# Fitting a minibinder to a methionine-rich surface

How does a small protein grip a surface lined with flexible, oily methionines and edged with polar and charged groups? That is the problem posed by the bacterial nucleoid-associated protein CL565_05015, approached here with a two-helix binder of 63 residues. All structures and binding effects below are computed predictions, not experimental measurements.

Target sequence: MNMQGLMKKAQEMQKKMEQLQEELGDVEVTGTSGGGMVTVVMTCKGMTKSLKVAPELVSGDDKEMMEDLVVAAMNDARTKADAKMSEETQKAMQNMGIPPGALGGGLPF

Starting binder: SPAERKRRLAVAIYESLARSLDRIIRELFRGKPEDHPPRVRTTALADAMLAELARDIREELRR

Modelled complex:
């Protein structure tokens, strides 16, 4: 592969990483708790988009239970977001045929 | 010399990719620690890309 081919390969690698960034940036996950009585929508990057609480929880006498379910739904959303990002990164690695491994440090040539 | 010019170009190509991948990972995982599992996996992908490019550079510089 000549120098022009090397430059093109580097540009393609950068583009693939940029595509991963864009794909993950737009993906939303839904966390739930209490059998769906609380629902949180969150982006894979962790921005909370919405929170919905069933009317029964709002009008009920147990504020602490409502707060616990909100926390649980938020944590469920966070877990799903992390899993989605990991899944997409692993798909990218498999599609490129690149084995996992760190080869950081100075110039390897 | 032609050989030194070729090496300087290869270094420039490698370092440009490394900087771009580092920037992308920093933006993607802003506010997340380095041991955050999705960040670790994405960093490993970036390292694998750089390793593959380095292998091809070494092959070209041997000619």
């Amino acid at each position: 592969m000549n120098m022009q081919g090397l430059m093109k390969k580097a540009q393609e690698m950068q583009k693939k990483m940029e595509q991963l960034q864009e794909e993950l940036g737009d993906v939303e996950v839904t966390g739930t708790s209490g059998g769906g009585m609380v629902t949180v929508v969150m982006t894979c990057k962790g921005m909370t988009k919405s929170l919905k609480v069933a009317p029964e929880l709002v009008s009920g006498d147990d504020k602490e239970m409502m707060e616990d379910l909100v926390v649980a739904a938020m944590n469920d959303a966070r877990t799903k977001a992390d899993a989605k990002m990991s899944e997409e990164t692993q798909k990218a690695m498999q599609n490129m045929g690149i084995p996992p491994g760190a080869l950081g440090g100075g110039l390897p040539f | 010399s032609p050989a030194e010019r070729k090496r300087r170009l290869a270094v420039a190509i490698y370092e440009s990719l490394a900087r771009s991948l580092d920037r992308i990972i920093r933006e993607l995982f802003r506010g997340k620690p380095e041991d955050h599992p999705p960040r670790v996996r994405t960093t490993a992908l970036a390292d694998a890309m750089l390793a593959e490019l380095a292998r091809d550079i070494r092959e070209e510089l041997r000619r």

Every substitution is in the binder, and each mutant is compared with the parent sequence, the best design up to that point.

## The loop and its flanking helices

True or false: with p.Leu28Val/p.Asp47Ala, the binder no longer binds as well as the parent sequence. True, it is predicted to bind far less well. Binder Leu28 rests against target Gln21, Leu24, Lys45 and Met85, while Asp47 only grazes the target. Valine may be too short, but the mutant cannot be placed reliably, so the cause stays open.

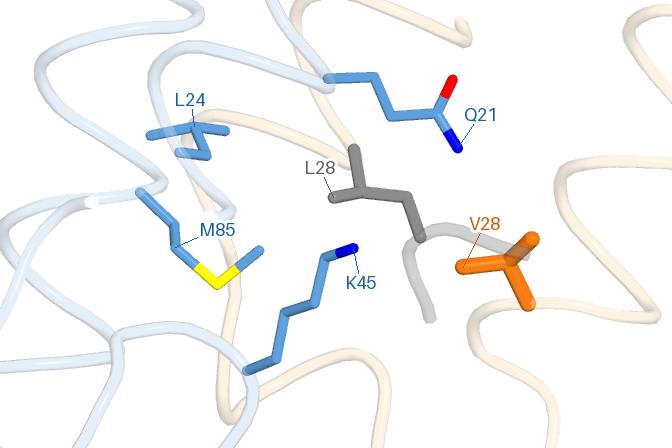
The p.Leu28Val change, overlaid on the parent's pose, with the old side chain gray, the new one orange, and target Gln21, Leu24, Lys45 and Met85 blue. Each close-up shows one of several predicted models, with close polar atoms joined by dashes; the discussion ignores those that don't recur across predictions.

Would you expect p.Ala10Ile/p.Leu45Trp to loosen the binder's hold? Yes, the modelled hold loosens greatly. In the parent, Ala10 meets target Met3, and Leu45 sits among target Met17, Thr89 and Met93. Extra bulk could crowd either site, though no dependable structure emerges to show it.

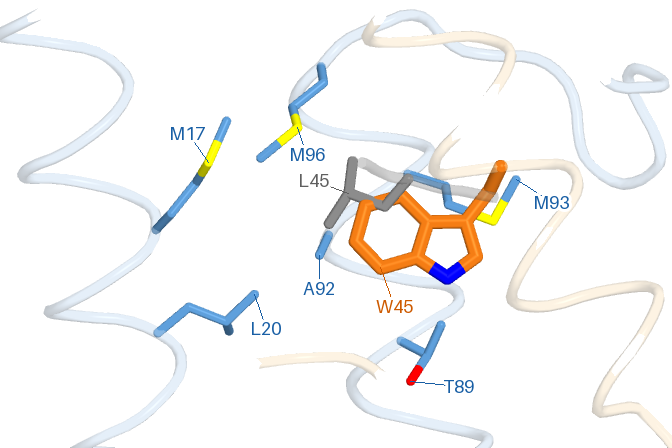
The p.Leu45Trp site with target Met17, Thr89, Met93 and Met96.

After p.Lys6Glu/p.Pro37Lys, how well does this binder bind? Far less well, the prediction says. Binder Lys6 originally lies against target Met3, and Pro37 brushes target Ser86. With the mutant's placement uncertain, these contacts do not explain the loss.

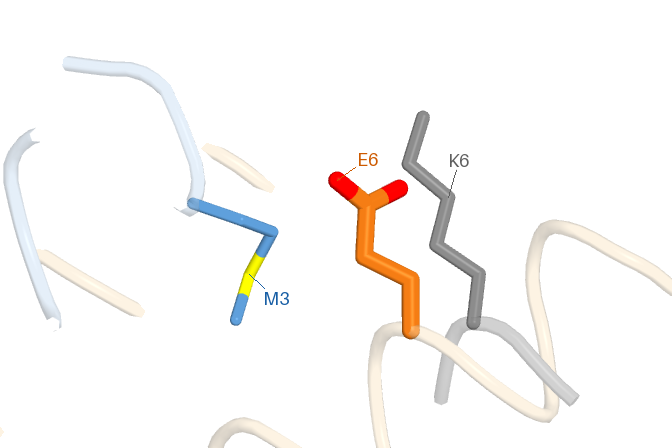
The p.Lys6Glu site beside target Met3.

Is p.Ala10Gly/p.Lys32Tyr expected to increase affinity? No, little change is expected. In the binder's loop, tyrosine replaces a like-charge encounter with target Arg78 by a hydrogen bond and packing, while glycine in the first helix nearly loses target Met3. The effects may cancel, or both may be small.

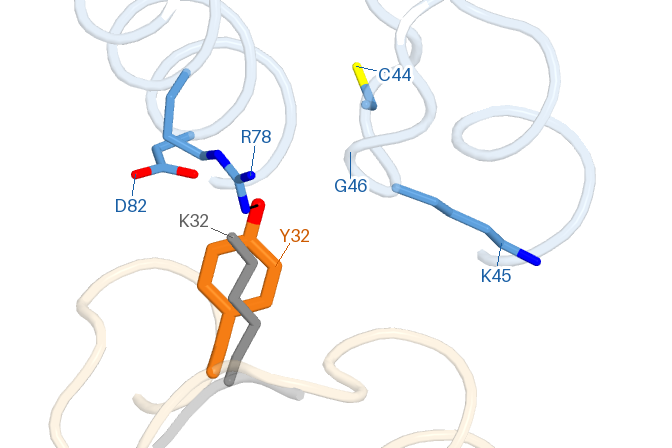
The p.Lys32Tyr site with target Lys45, Arg78 and Asp82.

Does p.Lys6Arg/p.Glu52Asp do anything to binding at all? Not really, it is computed to be neutral. Binder Arg6 has less contact with target Met3 than lysine has, but Asp52 preserves the salt bridge to target Lys9 and the packing against Met13. The starting design remains the parent sequence.

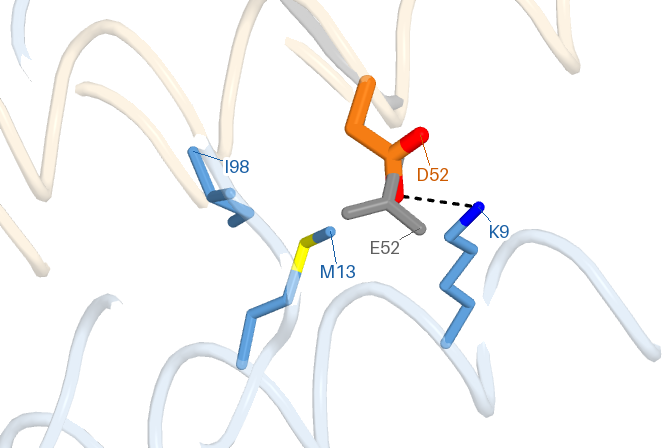
The p.Glu52Asp site with target Lys9, Met13 and Ile98.

## The central methionines and the loop edge

Is binding diminished in the p.Thr42Phe/p.Met49Leu mutant? No, predicted binding is enhanced. On the binder's second helix, Phe42 gives up threonine's hydrogen bond to target Thr89 but packs against that residue, keeps Met17 and reaches Leu20 and Leu24. Binder Leu49 retains target Met13, Met17 and Met96 and adds Ile98. Broader nonpolar burial plausibly helps, although neither substitution is isolated. Both are carried forward.

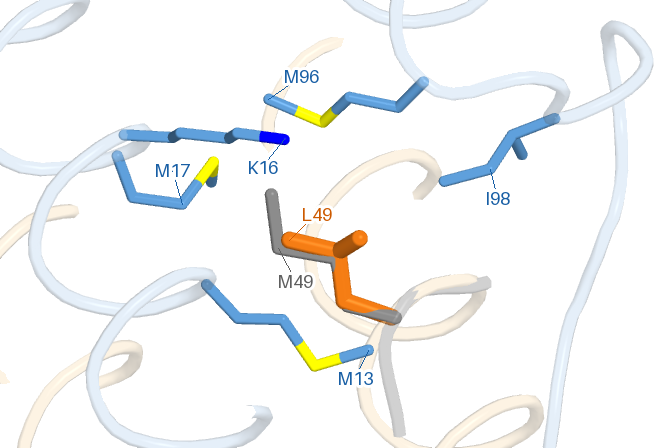
The p.Met49Leu site among target Met13, Met17, Met96 and Ile98.

True or false: with p.Lys32Tyr alone, the binder falls behind its new parent. False, it is predicted to bind about as well. A hydrogen bond to target Arg78 again replaces the close positive charges, apparently too little to matter by itself. The binder keeps Lys32.

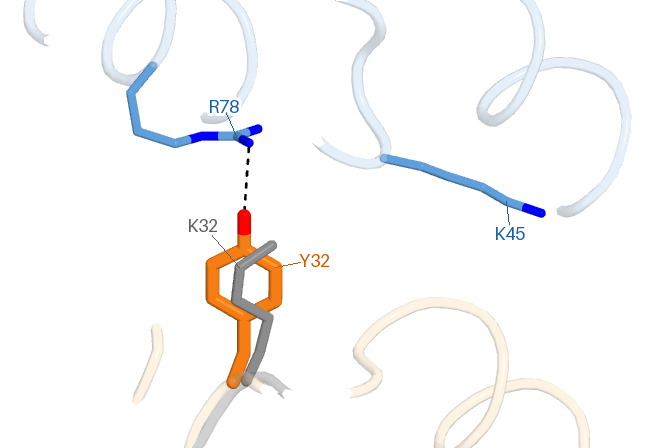
The p.Lys32Tyr site with target Lys45 and Arg78.

Would you expect p.Leu21Phe/p.Pro38Gly to loosen the hold? Yes, the computed hold loosens. Binder Phe21 adds target Met13 to leucine's contact with Met17, but Gly38 surrenders proline's packing against target Asp82 and Met85. That loss, or glycine's flexibility, may be responsible, even though binder His36 picks up target Asp82.

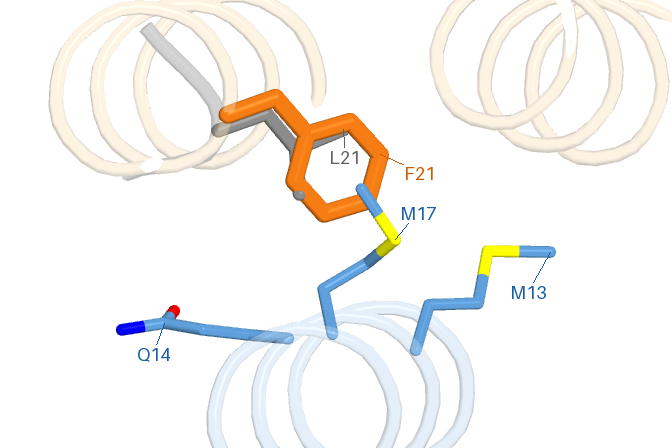
The p.Leu21Phe site with target Met13, Gln14 and Met17.

After p.Leu28Ile/p.Lys32Tyr, how well does the binder bind? Better than before, by prediction, and both substitutions join the parent sequence. Binder Ile28 keeps target Gln21 and trades Leu24 and Met85 for Lys45, while Tyr32 hydrogen-bonds to and leans against target Arg78. Since tyrosine alone is neutral, isoleucine's different branching seems to matter, either by itself or together with the ring.

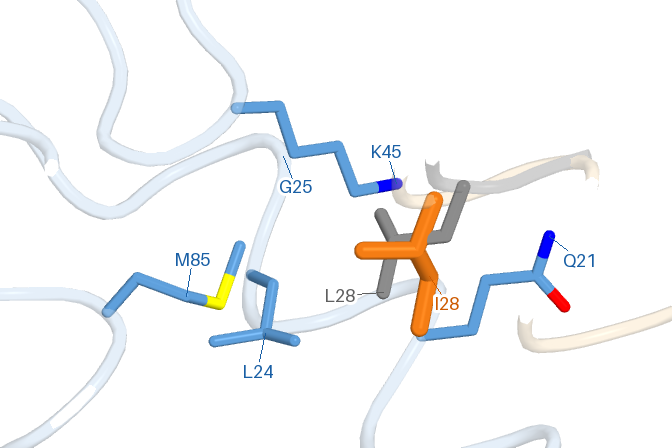
The p.Leu28Ile site with target Gln21, Leu24, Lys45 and Met85.

## Along the second helix

Is p.Ala46Gln/p.Leu49Met expected to increase affinity? No, a large decrease is expected. Restoring binder Met49 loses target Ile98, and Gln46, replacing an alanine with no lasting contact, only skims target Met17. Either the lost packing or a polar group beside that oily patch could be costly.

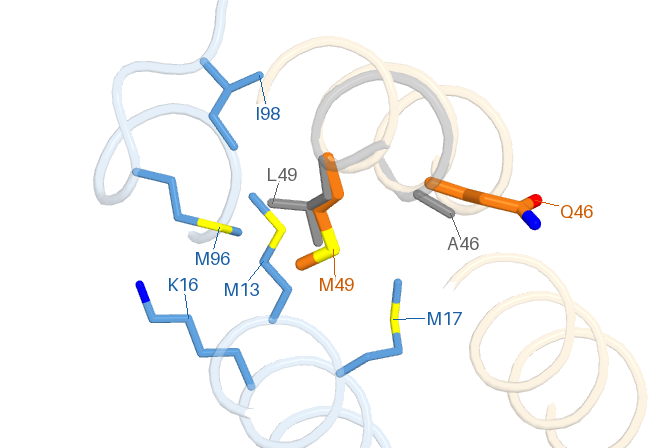
The p.Ala46Gln/p.Leu49Met sites with target Met13, Met17, Met96 and Ile98.

Does p.Phe29Val/p.Ala48Met do anything to binding? Yes, it sharply weakens modelled binding. Binder Met48 adds target Met93 to alanine's contact with Ile98, but Val29, on the first helix, no longer reaches target Met85. Binder Phe42 also loses target Met17. The missing ring is a plausible cause, though the two substitutions are not separated.

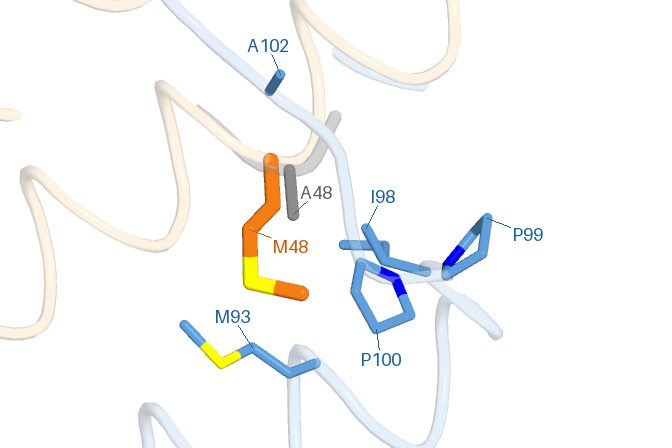
The p.Ala48Met site with target Met93, Ile98 and Pro99.

Is binding diminished in the p.Arg41Asn mutant? Yes, predicted binding is greatly diminished. Binder Arg41 lies along target Ser86 and Thr89; asparagine hydrogen-bonds to the former and still touches the latter. Nearby, however, binder Phe42 trades target Met17 for Leu24, and binder Leu45 loses target Thr89. The short side chain may unsettle its neighbours' packing.

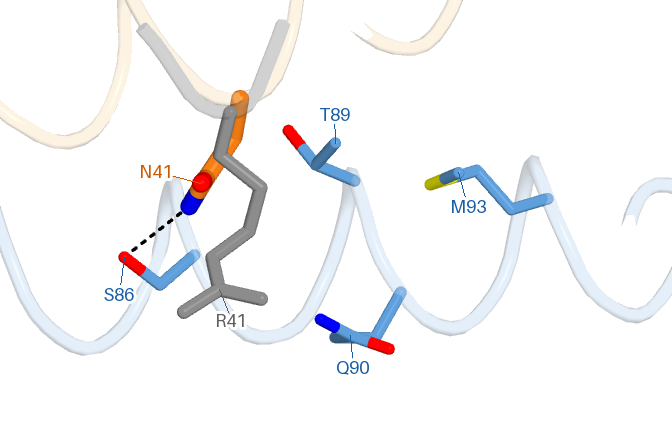
The p.Arg41Asn site with target Ser86, Thr89, Gln90 and Met93.

True or false: with p.Arg41Glu/p.Glu52Asp, the binder no longer matches the parent sequence. False, it is computed to bind about as well. Binder Glu41 exchanges arginine's packing for a hydrogen bond to target Ser86, and Asp52 maintains the salt bridge to target Lys9. Positive charge at position 41 thus seems dispensable here, and reach may matter more. Neither substitution is retained.

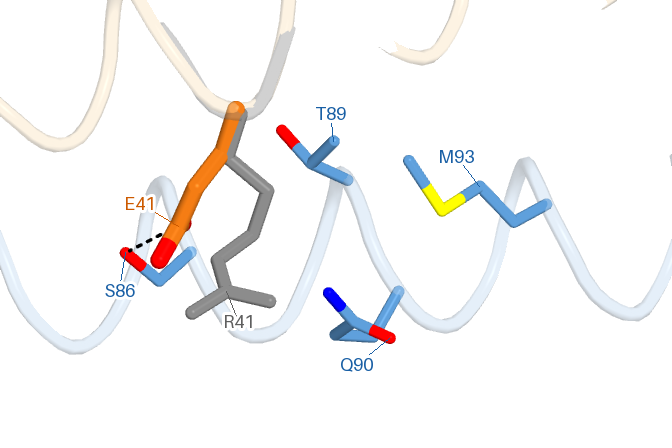
The p.Arg41Glu site with target Ser86, Thr89, Gln90 and Met93.

## Around target Gln14 and Met17

Would you expect p.Leu17Tyr to loosen the hold? Yes, the predicted hold is far looser. On the binder's first helix, tyrosine touches target Ala10, Met13 and Gln14 just as leucine does, so those contacts offer no explanation. The larger, more polar ring may fit poorly: elsewhere, binder Ile13 loses target Leu6, and binder Ala54 loses target Phe109.

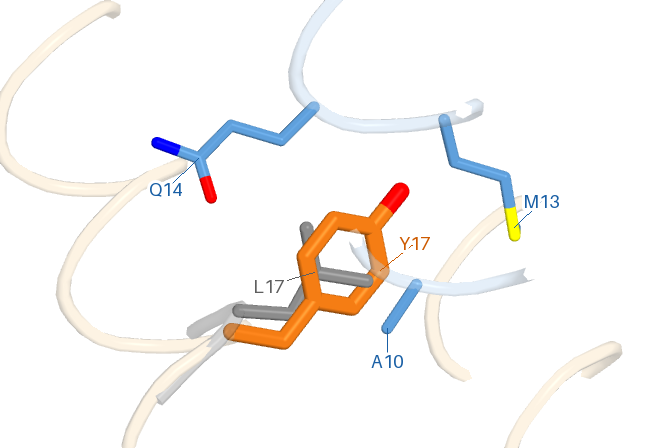
The p.Leu17Tyr site with target Ala10, Met13 and Gln14.

After p.Ser20Phe/p.Ile57Thr, how well does the binder bind? About as well, in the model, so the parent stands. Binder Phe20 exchanges serine's hydrogen bond to target Gln14 for wider packing across Gln14, Met17 and Glu18. Binder Thr57 loses target Phe109 and most of its contact with Leu6. Gain and loss may offset each other.

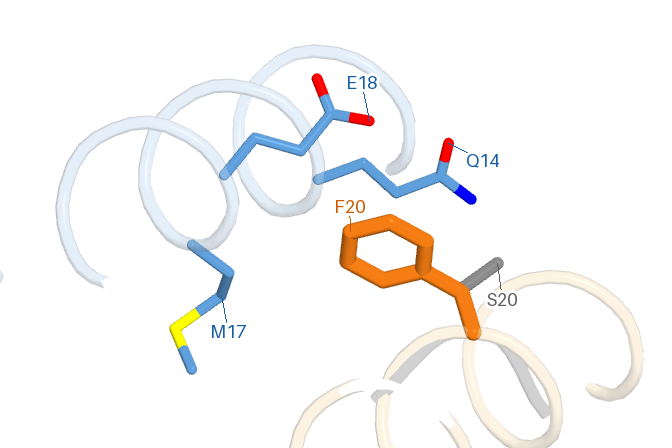
The p.Ser20Phe site with target Gln14, Met17 and Glu18.

Is p.Leu21Phe alone expected to increase affinity? Yes, an increase is expected, and it enters the parent sequence. The ring spans target Met13 and Met17, where leucine meets only Met17. Aromatic faces pair well with methionine sulfur, which may outweigh binder Ser20's lost hydrogen bond to target Gln14. This casts suspicion on Gly38 in the earlier pairing, although that parent differs.

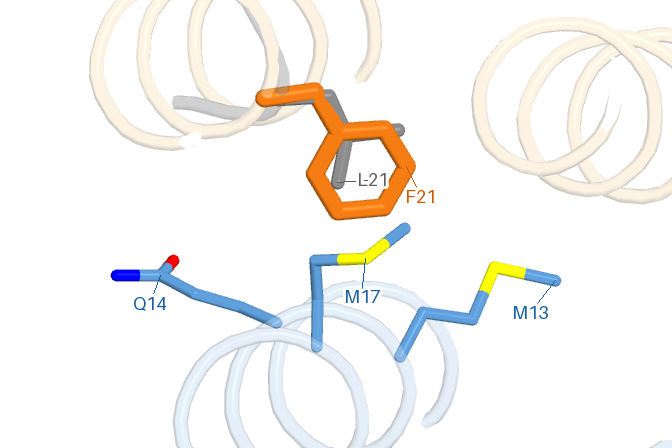
The p.Leu21Phe site beside target Met13, Gln14 and Met17.

Does p.Ser20Leu/p.Phe42Ile do anything to binding at all? Yes, predicted binding weakens greatly. Binder Leu20 touches target Gln14 as serine does, while Ile42 keeps target Leu20 and Thr89 but loses Met17. Binder Arg41 also lets go of target Ser86 and Gln90. Removing the ring is the likelier cause, though it is not tested alone.

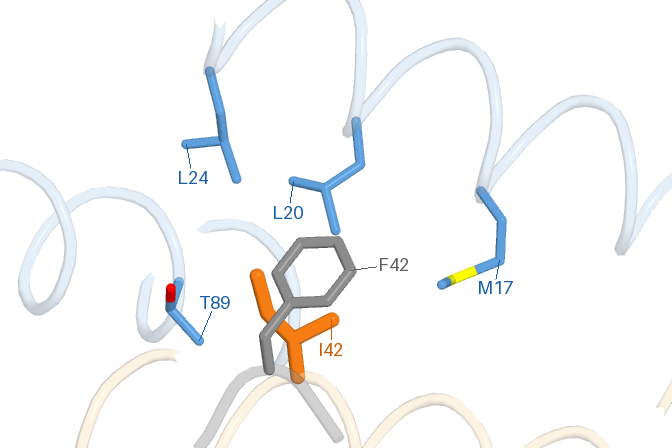
The p.Phe42Ile site with target Met17, Leu20, Leu24 and Thr89.

## The whole interface

The best design carries p.Leu21Phe/p.Leu28Ile/p.Lys32Tyr/p.Thr42Phe/p.Met49Leu. Its interface is modelled with confidence, and it is predicted to bind far better than the starting design.

Final binder: SPAERKRRLAVAIYESLARSFDRIIREIFRGYPEDHPPRVRFTALADALLAELARDIREELRR

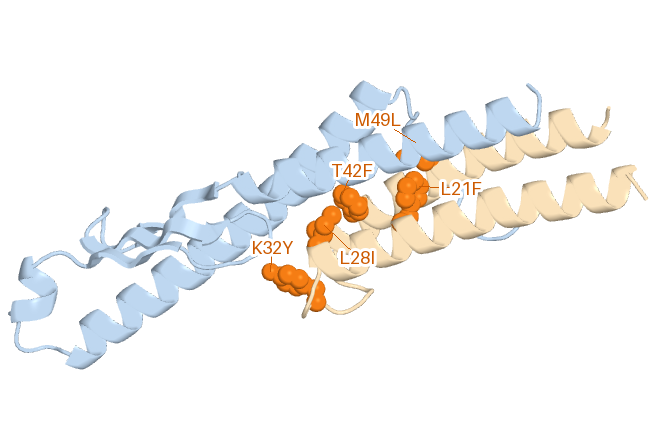
The final complex, with the target pale blue, the binder pale orange and side chains that differ from the start as orange spheres.

So what does this target want? The predictions favor nonpolar cover over target Met13 and Met17, supplied by binder phenylalanines at 21 and 42 and leucines at 17, 45 and 49. Around target Met85 they favor binder Ile28, Phe29 and Pro38, with Tyr32 in the loop, though that tyrosine brings no gain alone. At the polar edge, either acidic residue at binder position 52 pairs with target Lys9, and binder position 41 accepts arginine or, alongside Asp52, glutamate.

The clearest things to avoid in the binder are tyrosine at 17 and asparagine at 41. The paired substitutions also caution, less directly, against shrinking positions 28, 29, 38 and 42 or enlarging 45 and 46. Bulk alone is not rewarded: the predictions favor a ring where it reaches additional nonpolar surface at the centre of the site.